Interviewer: A surface that mixes oily and charged side chains poses a problem: how can a binder cover the oily ones without stranding the charges? Our target is a cyclic nucleotide-binding domain protein from Pirellulaceae, and the design is a 72-residue minibinder.

Target: MSHDQLDKEGSLFSVEPLAELASLQTYPAQQLLFREGEVHARIYWIKEGRVRLEMSGTRAGAKAMLTAGPGDLLGWSALLGDQRMTATAVATLETTLISFDAVALLQLCEQNHDIGYKVMHTIARSLSKRLVATRLQLLDLFHQPQGTTA

Starting binder: NRPEAKLEVIAFFLFNFVSDSGDTELIEELIDELEDLLKEADDDDDDPKVREMVKDFIDKLKKKIREKRKKQ

In silico complex, binder last:
């Protein structure tokens, strides 16, 4: 039987390199964080506060809006492809972000796969939530009033 | 940056990763270790802000256990 089932050491050590790489940044309410389409090389987790995400592309003049709070990820496009933001992000309360340079975070993930798995799992959860929310917004735009936004 | 900032980041990721585990016994073990750490610190040298941050983190973990037990 492996000792891994009782080994608490691995969990604690797996987060310290994230803390060494991270910056904390606090923004006032109503602060624009980044714009849709902008090339942005930083990725953020919300430690405290609230962010509104606004996405164009549902209809001319219409925007999809989502609220993000503590634990949620912002700017994950910085890790993917061309680093273009897919939403405009605005702090709606005083908001503290845990900020990473995307290249440095990817290098950490490549050097430490335990961290890499945990970070990528977090990104996958965030994308899954975004996908579900986007699908519900599309259904709401095209359905009759008797339909729910489920 | 500051030691408080590093602790905030550590606590944030520990909470998120432990919350994903779904195993309330692991959360309880982490709480016990943090409470033991506070007892050692009571002997003297600790920054009051760091103590408060650790206490707040413990309270957050305890709330998480209560939430999971109500769903079960």
């Amino acid at each position: 039987m492996s000792h891994d089932q009782l080994d608490k050491e691995g969990s604690l050590f797996s987060v310290e390199p994230l803390a060494e790489l991270a910056s904390l940044q606090t923004y006032p309410a109503q602060q624009l964080l980044f714009r849709e389409g902008e090339v942005h090389a930083r990725i953020y987790w919300i430690k405290e506060g609230r962010v509104r995400l606004e996405m164009s592309g549902t209809r001319a003049g219409a925007k999809a809006m989502l609220t993000a709070g503590p634990g949620d990820l912002l700017g994950w496009s910085a890790l993917l492809g061309d680093q273009r933001m897919t939403a405009t992000a605005v702090a709606t309360l005083e908001t503290t972000l845990i900020s990473f340079d995307a290249v440095a975070l990817l290098q950490l993930c490549e050097q430490n796969h335990d961290i890499g798995y945990k970070v990528m799992h977090t990104i996958a959860r965030s994308l899954s939530k975004r996908l579900v929310a986007t699908r519900l917004q599309l259904l709401d735009l095209f359905h009759q009033p008797q339909g729910t936004t489920a | 940056n500051r030691p408080e900032a590093k602790l905030e980041v550590i606590a944030f990721f520990l909470f998120n990763f432990v919350s994903d585990s779904g195993d309330t016994e692991l959360i309880e073990e982490l709480i016990d270790e943090l409470e033991d750490l506070l007892k050692e610190a009571d002997d003297d040298d600790d920054d009051p802000k760091v103590r408060e941050m650790v206490k707040d983190f413990i309270d957050k973990l305890k709330k998480k256990i209560r939430e999971k037990r109500k769903k079960q």

Designer: Every structure and outcome here is a computed prediction, with no laboratory measurement behind it. The starting binder, our first baseline, has no reliable placement on the target, so its residues have no contacts to describe.

Interviewer: Round one mutates the binder's first and second helices with p.Glu8Tyr/p.Glu33Asp. What happens?

Designer: Predicted affinity is essentially unchanged. Removing one acid and shortening another leaves the placement uncertain, and the baseline stays.

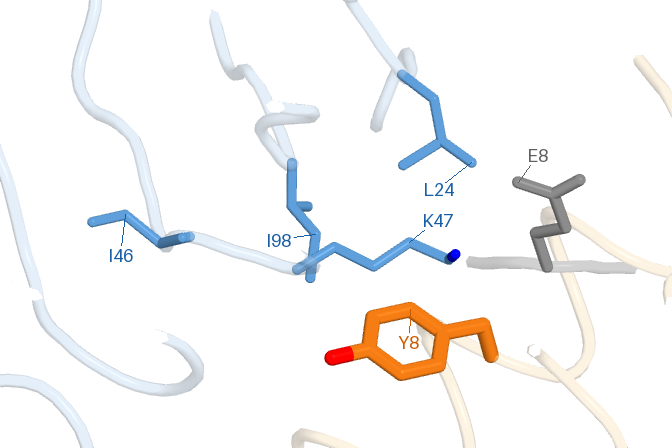
The p.Glu8Tyr mutation near target Leu24, Ile46, Lys47 and Ile98, with the old side chain gray, the new one orange and target residues blue. The close-ups each come from a single predicted structure, whose polar contacts are dashed; some don't hold up in repeat predictions, and the text doesn't count them.

Interviewer: What about p.Phe12Met/p.Phe13Gln/p.Glu33Met?

Designer: It ranks lower, still without a settled position. Losing two aromatic rings from the first helix may remove useful binding surface.

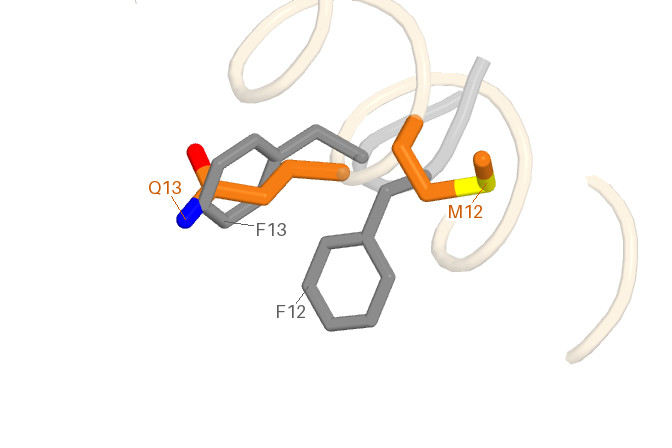
The p.Phe12Met/p.Phe13Gln mutations, with the old binder overlaid on the new pose and no target residue close enough to draw.

Interviewer: And p.Phe13Met/p.Asn16Thr/p.Glu29Phe, which removes a ring from the first helix and adds one to the second?

Designer: That is a poorer predicted binder. No dependable contacts emerge to explain why.

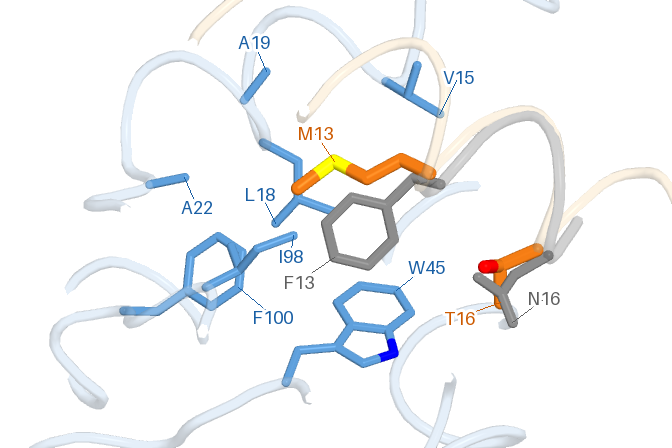
The p.Phe13Met/p.Asn16Thr mutations, with target residues including Val15, Leu18, Trp45 and Phe100.

Interviewer: How does p.Glu8Lys/p.Ile10Phe/p.Phe17Asp fare, all in the first helix?

Designer: It comes out behind in the prediction and remains unplaced. The charge reversal, added bulk and new acid cannot be judged separately.

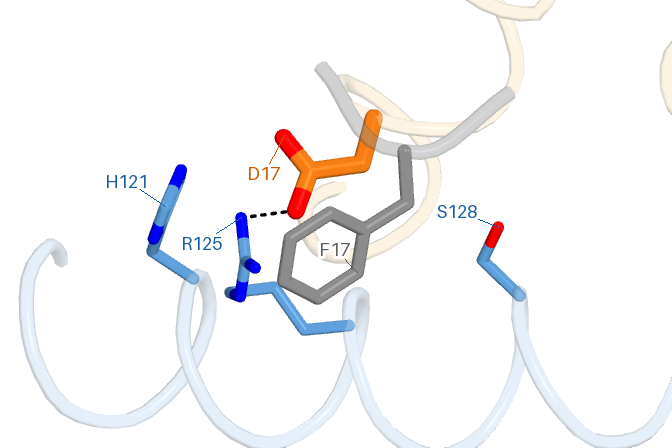
The p.Phe17Asp mutation near target His121, Arg125 and Ser128, with the old binder overlaid on the new pose.

Interviewer: Round five is p.Ala5Phe/p.Leu14Ala/p.Glu33Gln.

Designer: It ranks about level, although a defined pose appears. Binder Phe5 rests on target Leu24, and Ala14 grazes target Leu12 and Val15. Binder Gln33 meets target Ser11 and Leu12, hydrogen bonding to the latter's backbone. These contacts bring no predicted gain, so we keep the starting design.

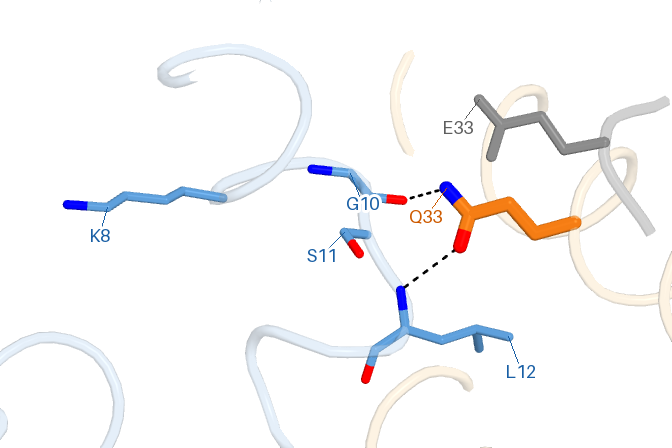
The p.Glu33Gln mutation beside target Lys8, Gly10, Ser11 and Leu12.

Interviewer: What does p.Glu8Gln/p.Ile10Val do?

Designer: Predicted affinity decreases. The first helix loses a charge and a methyl group, but without a trustworthy pose the cause is unclear.

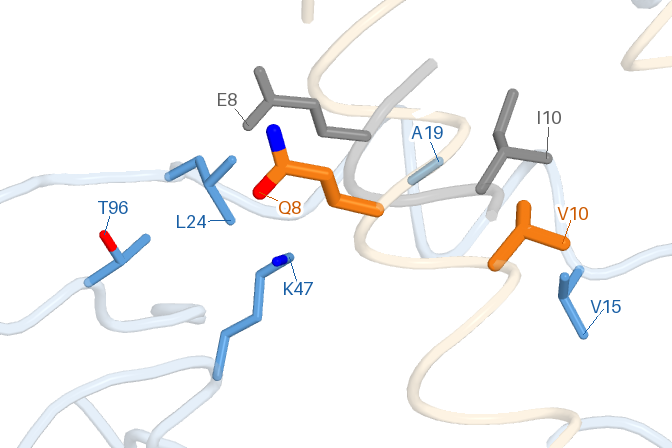
The p.Glu8Gln/p.Ile10Val mutations, with target Val15, Ala19, Leu24, Lys47 and Thr96.

Interviewer: Suppose that helix becomes more polar, with p.Ala5Ser/p.Phe17Glu?

Designer: The predicted effect is negative, and the placement unresolved. Both variants with an acid at binder position 17 fall behind, though neither isolates it.

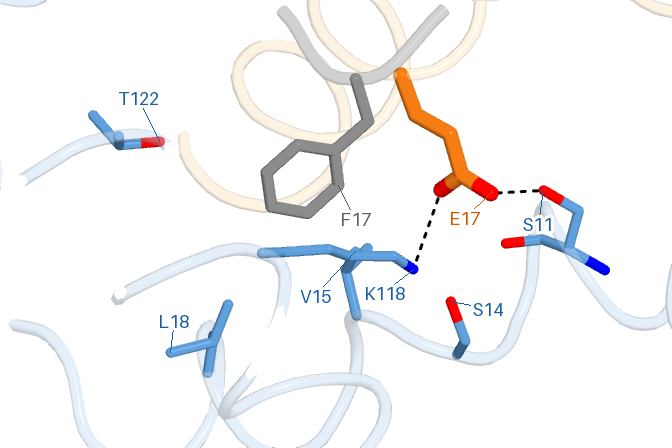
The p.Phe17Glu mutation, with target residues including Val15, Leu18 and Lys118.

Interviewer: And p.Phe12Met/p.Phe17Trp, which keeps both positions hydrophobic?

Designer: It ranks lower, with no firm pose. Oiliness alone may be insufficient if these positions need a particular shape.

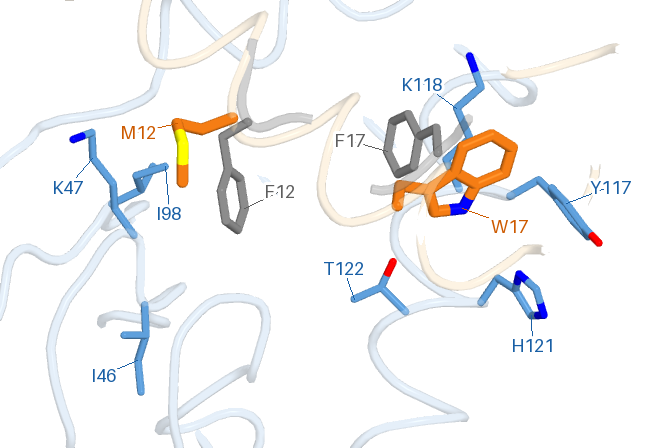
The p.Phe12Met/p.Phe17Trp mutations, with target residues including Ile46, Ile98, Tyr117 and Lys118.

Interviewer: Round nine brings p.Lys6Asn/p.Phe12Tyr.

Designer: This is a poorer predicted binder, again unplaced. Either the lost positive charge or the added hydroxyl could be responsible.

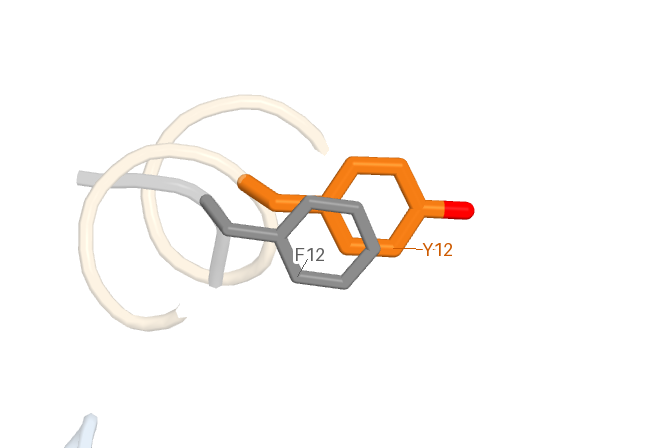
The p.Phe12Tyr mutation, with the old binder overlaid on the new pose and no target residue within drawing range.

Interviewer: What of p.Lys6His/p.Glu8Met/p.Asp20Phe, reaching into the loop after the first helix?

Designer: Predicted affinity decreases. Three charged side chains go at once, and no reliable interface shows which matters.

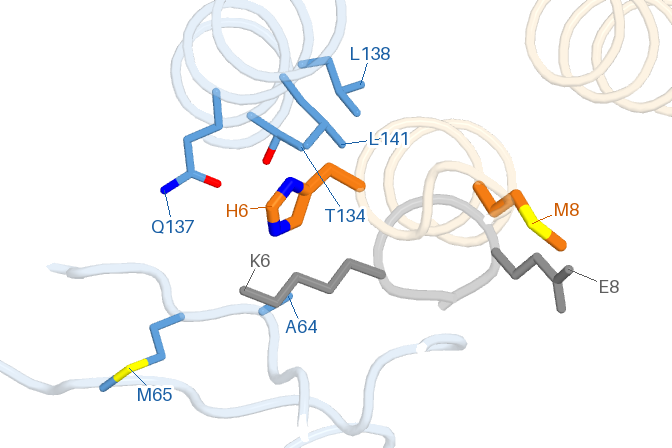
The p.Lys6His/p.Glu8Met mutations, with the old binder overlaid on the new pose and target residues including Met65, Leu138 and Leu141.

Interviewer: Then comes p.Val9Ile/p.Lys62Arg, in the first and third helices.

Designer: It ranks higher and becomes the baseline, now with a defined pose. Binder Ile9 nestles against target Ala19, Ala22, Leu24 and Ile98, while Arg62 makes no consistent contact. The extra methyl group plausibly fills that hydrophobic patch better, though the mutations are not tested apart.

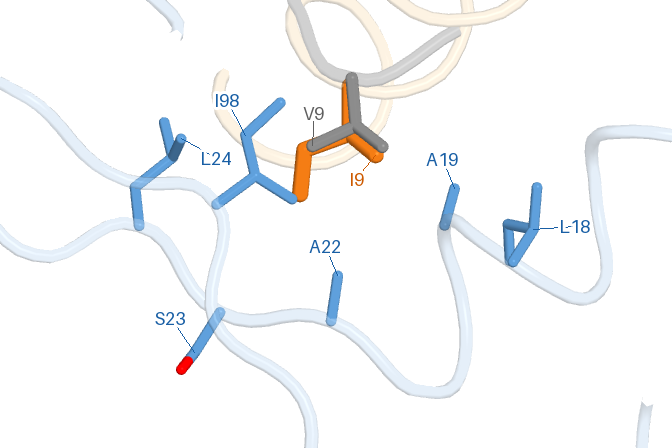
The p.Val9Ile mutation among target residues including Ala19, Ala22, Leu24 and Ile98.

Interviewer: In that pose, binder Phe12 lies against target Trp45, Ile46, Lys47, Gly71 and Ile98. Binder Phe13 meets target Val15, Leu18, Trp45, Ile98 and Phe100, and binder Leu14 touches target Leu12 and Val15. What does p.Phe12Trp/p.Phe13Val/p.Leu14Arg do?

Designer: Predicted affinity decreases sharply, and the defined pose is lost. Enlarging one ring, removing its neighbor and adding a charge probably spoils a close hydrophobic fit.

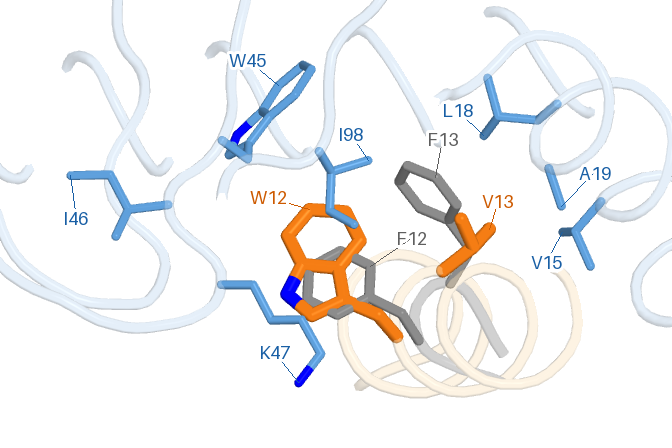
The p.Phe12Trp/p.Phe13Val mutations, with target residues including Val15, Leu18, Trp45 and Ile98.

Interviewer: Binder Glu8 contacts target Lys47, Leu14 sits on target Leu12 and Val15, and Asp20 forms a salt bridge with target Arg125. How about p.Glu8Arg/p.Leu14Lys/p.Asp20Gln?

Designer: It comes out far behind in the prediction, with no dependable placement. Removing two acids that face positive target residues, and making one of them positive, is a likely cause.

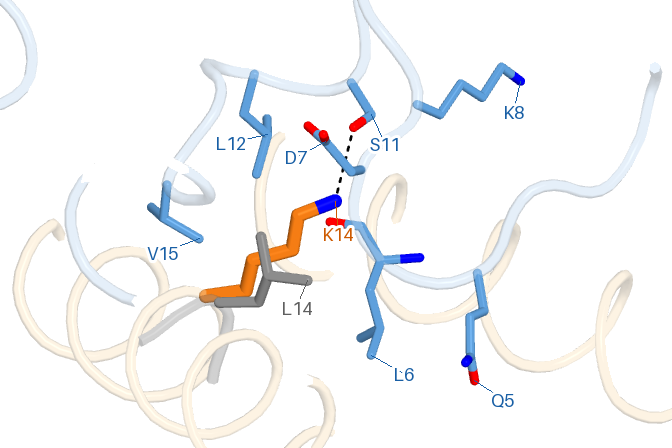
The p.Leu14Lys mutation, with target residues including Lys8, Leu12 and Val15.

Interviewer: Next is p.Leu14Phe/p.Leu26Pro/p.Glu33Phe. Besides Leu14's hydrophobic contacts, binder Leu26 brushes target Leu12, while Glu33 has no stable partner.

Designer: The predicted effect is negative, and the pose becomes uncertain. Proline may disturb the second helix, but the two new rings could also contribute.

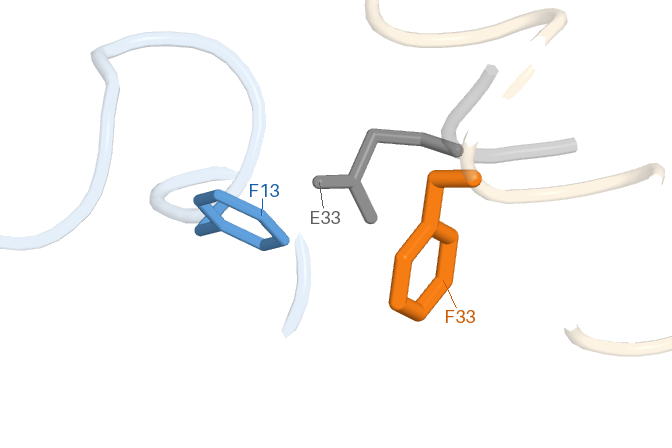
The p.Glu33Phe mutation near target Phe13, with the variant overlaid on the earlier design's pose.

Interviewer: Binder Leu26 only skims target Leu12, and Met53, in the third helix, only skims target Lys47. What follows from p.Leu26Ile/p.Met53Asp?

Designer: A much better predicted binder, and our new baseline. Binder Ile26 packs against target Gln5 and Leu6, and Asp53 forms a salt bridge with target Lys47. Binder Asn1 also gains a hydrogen bond to target Leu24's backbone, although binder Lys49 now sits near the like-charged Lys47. Two marginal contacts become substantial, and either or both may explain the gain.

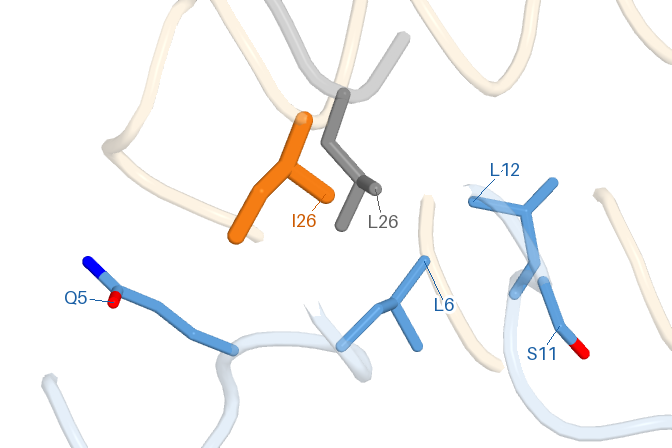
The p.Leu26Ile mutation beside target Gln5, Leu6, Ser11 and Leu12.

Interviewer: Binder Ala5 rests on target Leu24, and Asn16 lightly touches target Gly71 and Arg125. What about p.Ala5Glu/p.Asn16Arg?

Designer: It ranks lower. Binder Glu5 keeps the Leu24 contact and Arg16 meets Gly71, but the pose shifts. Backbone hydrogen bonds from binder Asn1 to target Leu24 and binder Phe17 to target Lys118 disappear, perhaps because the longer, charged side chains displace the helix.

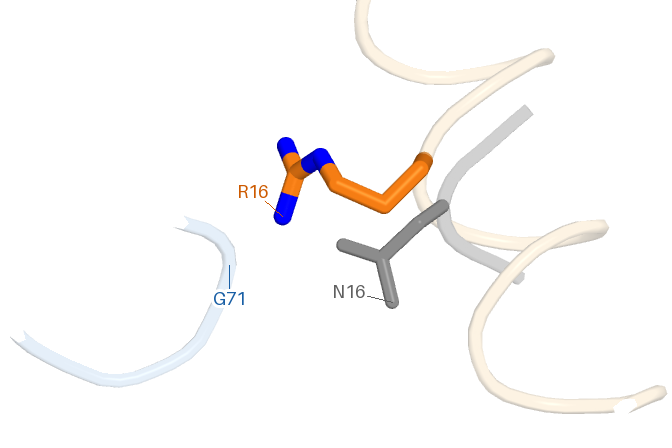
The p.Asn16Arg mutation near target Gly71.

Interviewer: Consider p.Leu14Lys/p.Glu29Ala/p.Leu30Gln. Binder Leu14 now contacts target Val15, while Glu29 and Leu30, in the second helix, both lie against target Leu12.

Designer: Predicted affinity increases, and all three mutations enter the baseline. Binder Lys14 just reaches target Val15, Ala29 grazes target Leu6 and Leu12, and Gln30 keeps the Leu12 contact. Binder Phe17 gains target Val15, and Ile26 gains target Ser11. Lighter packing here may let neighbors settle, though the contacts give no clear explanation. Lys14's acceptance also points toward the lost acids in round thirteen.

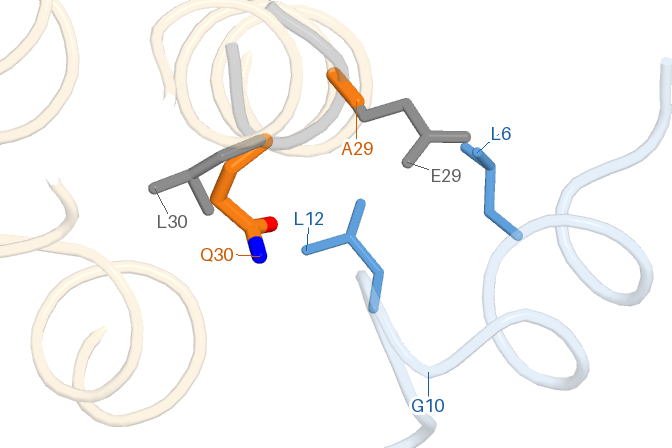
The p.Glu29Ala/p.Leu30Gln mutations beside target Leu6, Gly10 and Leu12.

Interviewer: Binder Glu8 now touches target Leu24 and forms a salt bridge with Lys47. Binder Phe13 occupies its hydrophobic pocket, and Glu33 brushes target Leu12. How does p.Glu8Asp/p.Phe13Tyr/p.Glu33Gln fare?

Designer: It ranks far lower and loses its defined pose. Aspartate may be too short for the salt bridge, and tyrosine's hydroxyl may be costly to bury. Even conservative mutations can add up to a large predicted loss.

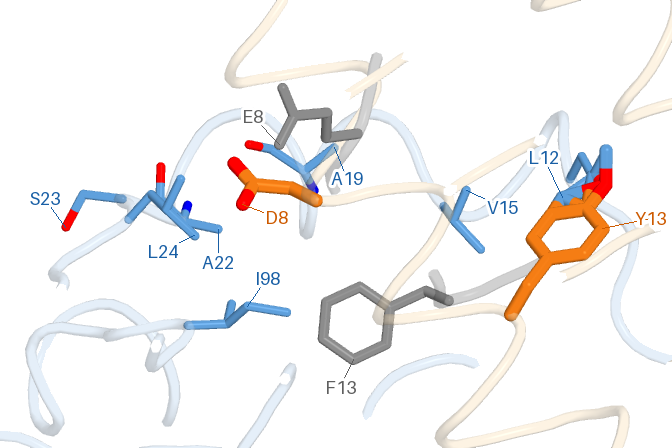
The p.Glu8Asp/p.Phe13Tyr mutations, with target residues including Val15, Ala19, Leu24 and Ile98.

Interviewer: And p.Asp20Pro/p.Lys49Arg? Binder Asp20 pairs with target Arg125, while Lys49 pairs with target Glu48, close to target Lys47.

Designer: Predicted affinity decreases steeply. Neither new residue holds a lasting contact, so both salt bridges go, as does binder Gln30's contact with target Leu12. The lost charge pairs probably matter, and proline may also reshape the loop.

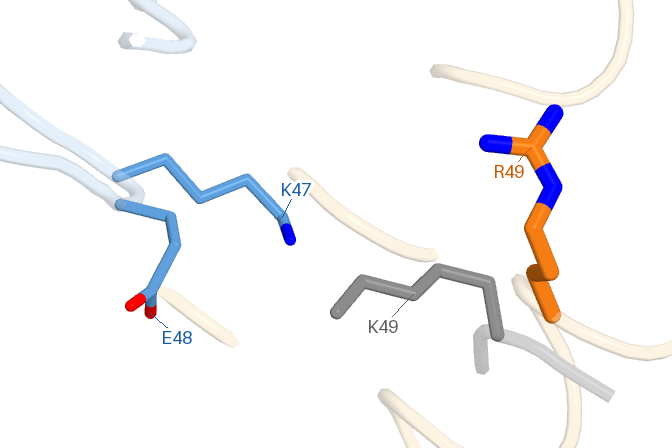
The p.Lys49Arg mutation near target Lys47 and Glu48.

Interviewer: Which design is best overall?

Designer: The baseline from round seventeen, carrying p.Val9Ile/p.Leu14Lys/p.Leu26Ile/p.Glu29Ala/p.Leu30Gln/p.Met53Asp/p.Lys62Arg. It ranks far above the start, with a confidently predicted interface.

Its sequence: NRPEAKLEIIAFFKFNFVSDSGDTEIIEAQIDELEDLLKEADDDDDDPKVREDVKDFIDKLRKKIREKRKKQ

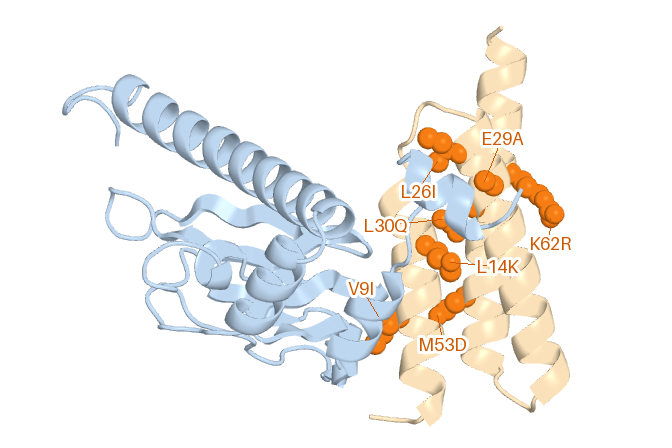
The whole final complex, with the target pale blue, the binder pale orange and side chains that differ from the start as orange spheres.

Interviewer: What does this target want from a binder?

Designer: The predictions favor a closely fitted hydrophobic face on the first helix. Binder Ile9 covers target Ala19, Ala22, Leu24 and Ile98, with Ile10 alongside. Binder Phe12 and Phe13 meet the patch around target Trp45 and Ile98, and Phe17 lies against target Val15, Leu18 and Lys118. From the second helix, Ile26 and Gln30 contact the loop at target Ser11 and Leu12.

Around that core, they favor complementary charges: binder Glu8 and Asp53 for target Lys47, binder Asp20 for target Arg125, binder Lys6 for target Glu20, and binder Lys49 for target Glu48. Because mutations come in groups, individual roles remain inferences. Still, the predictions argue against replacing the three phenylalanines, even with other aromatics, removing those charge pairs, crowding positions 5 and 16 with long charged side chains, or putting proline at 20 or 26.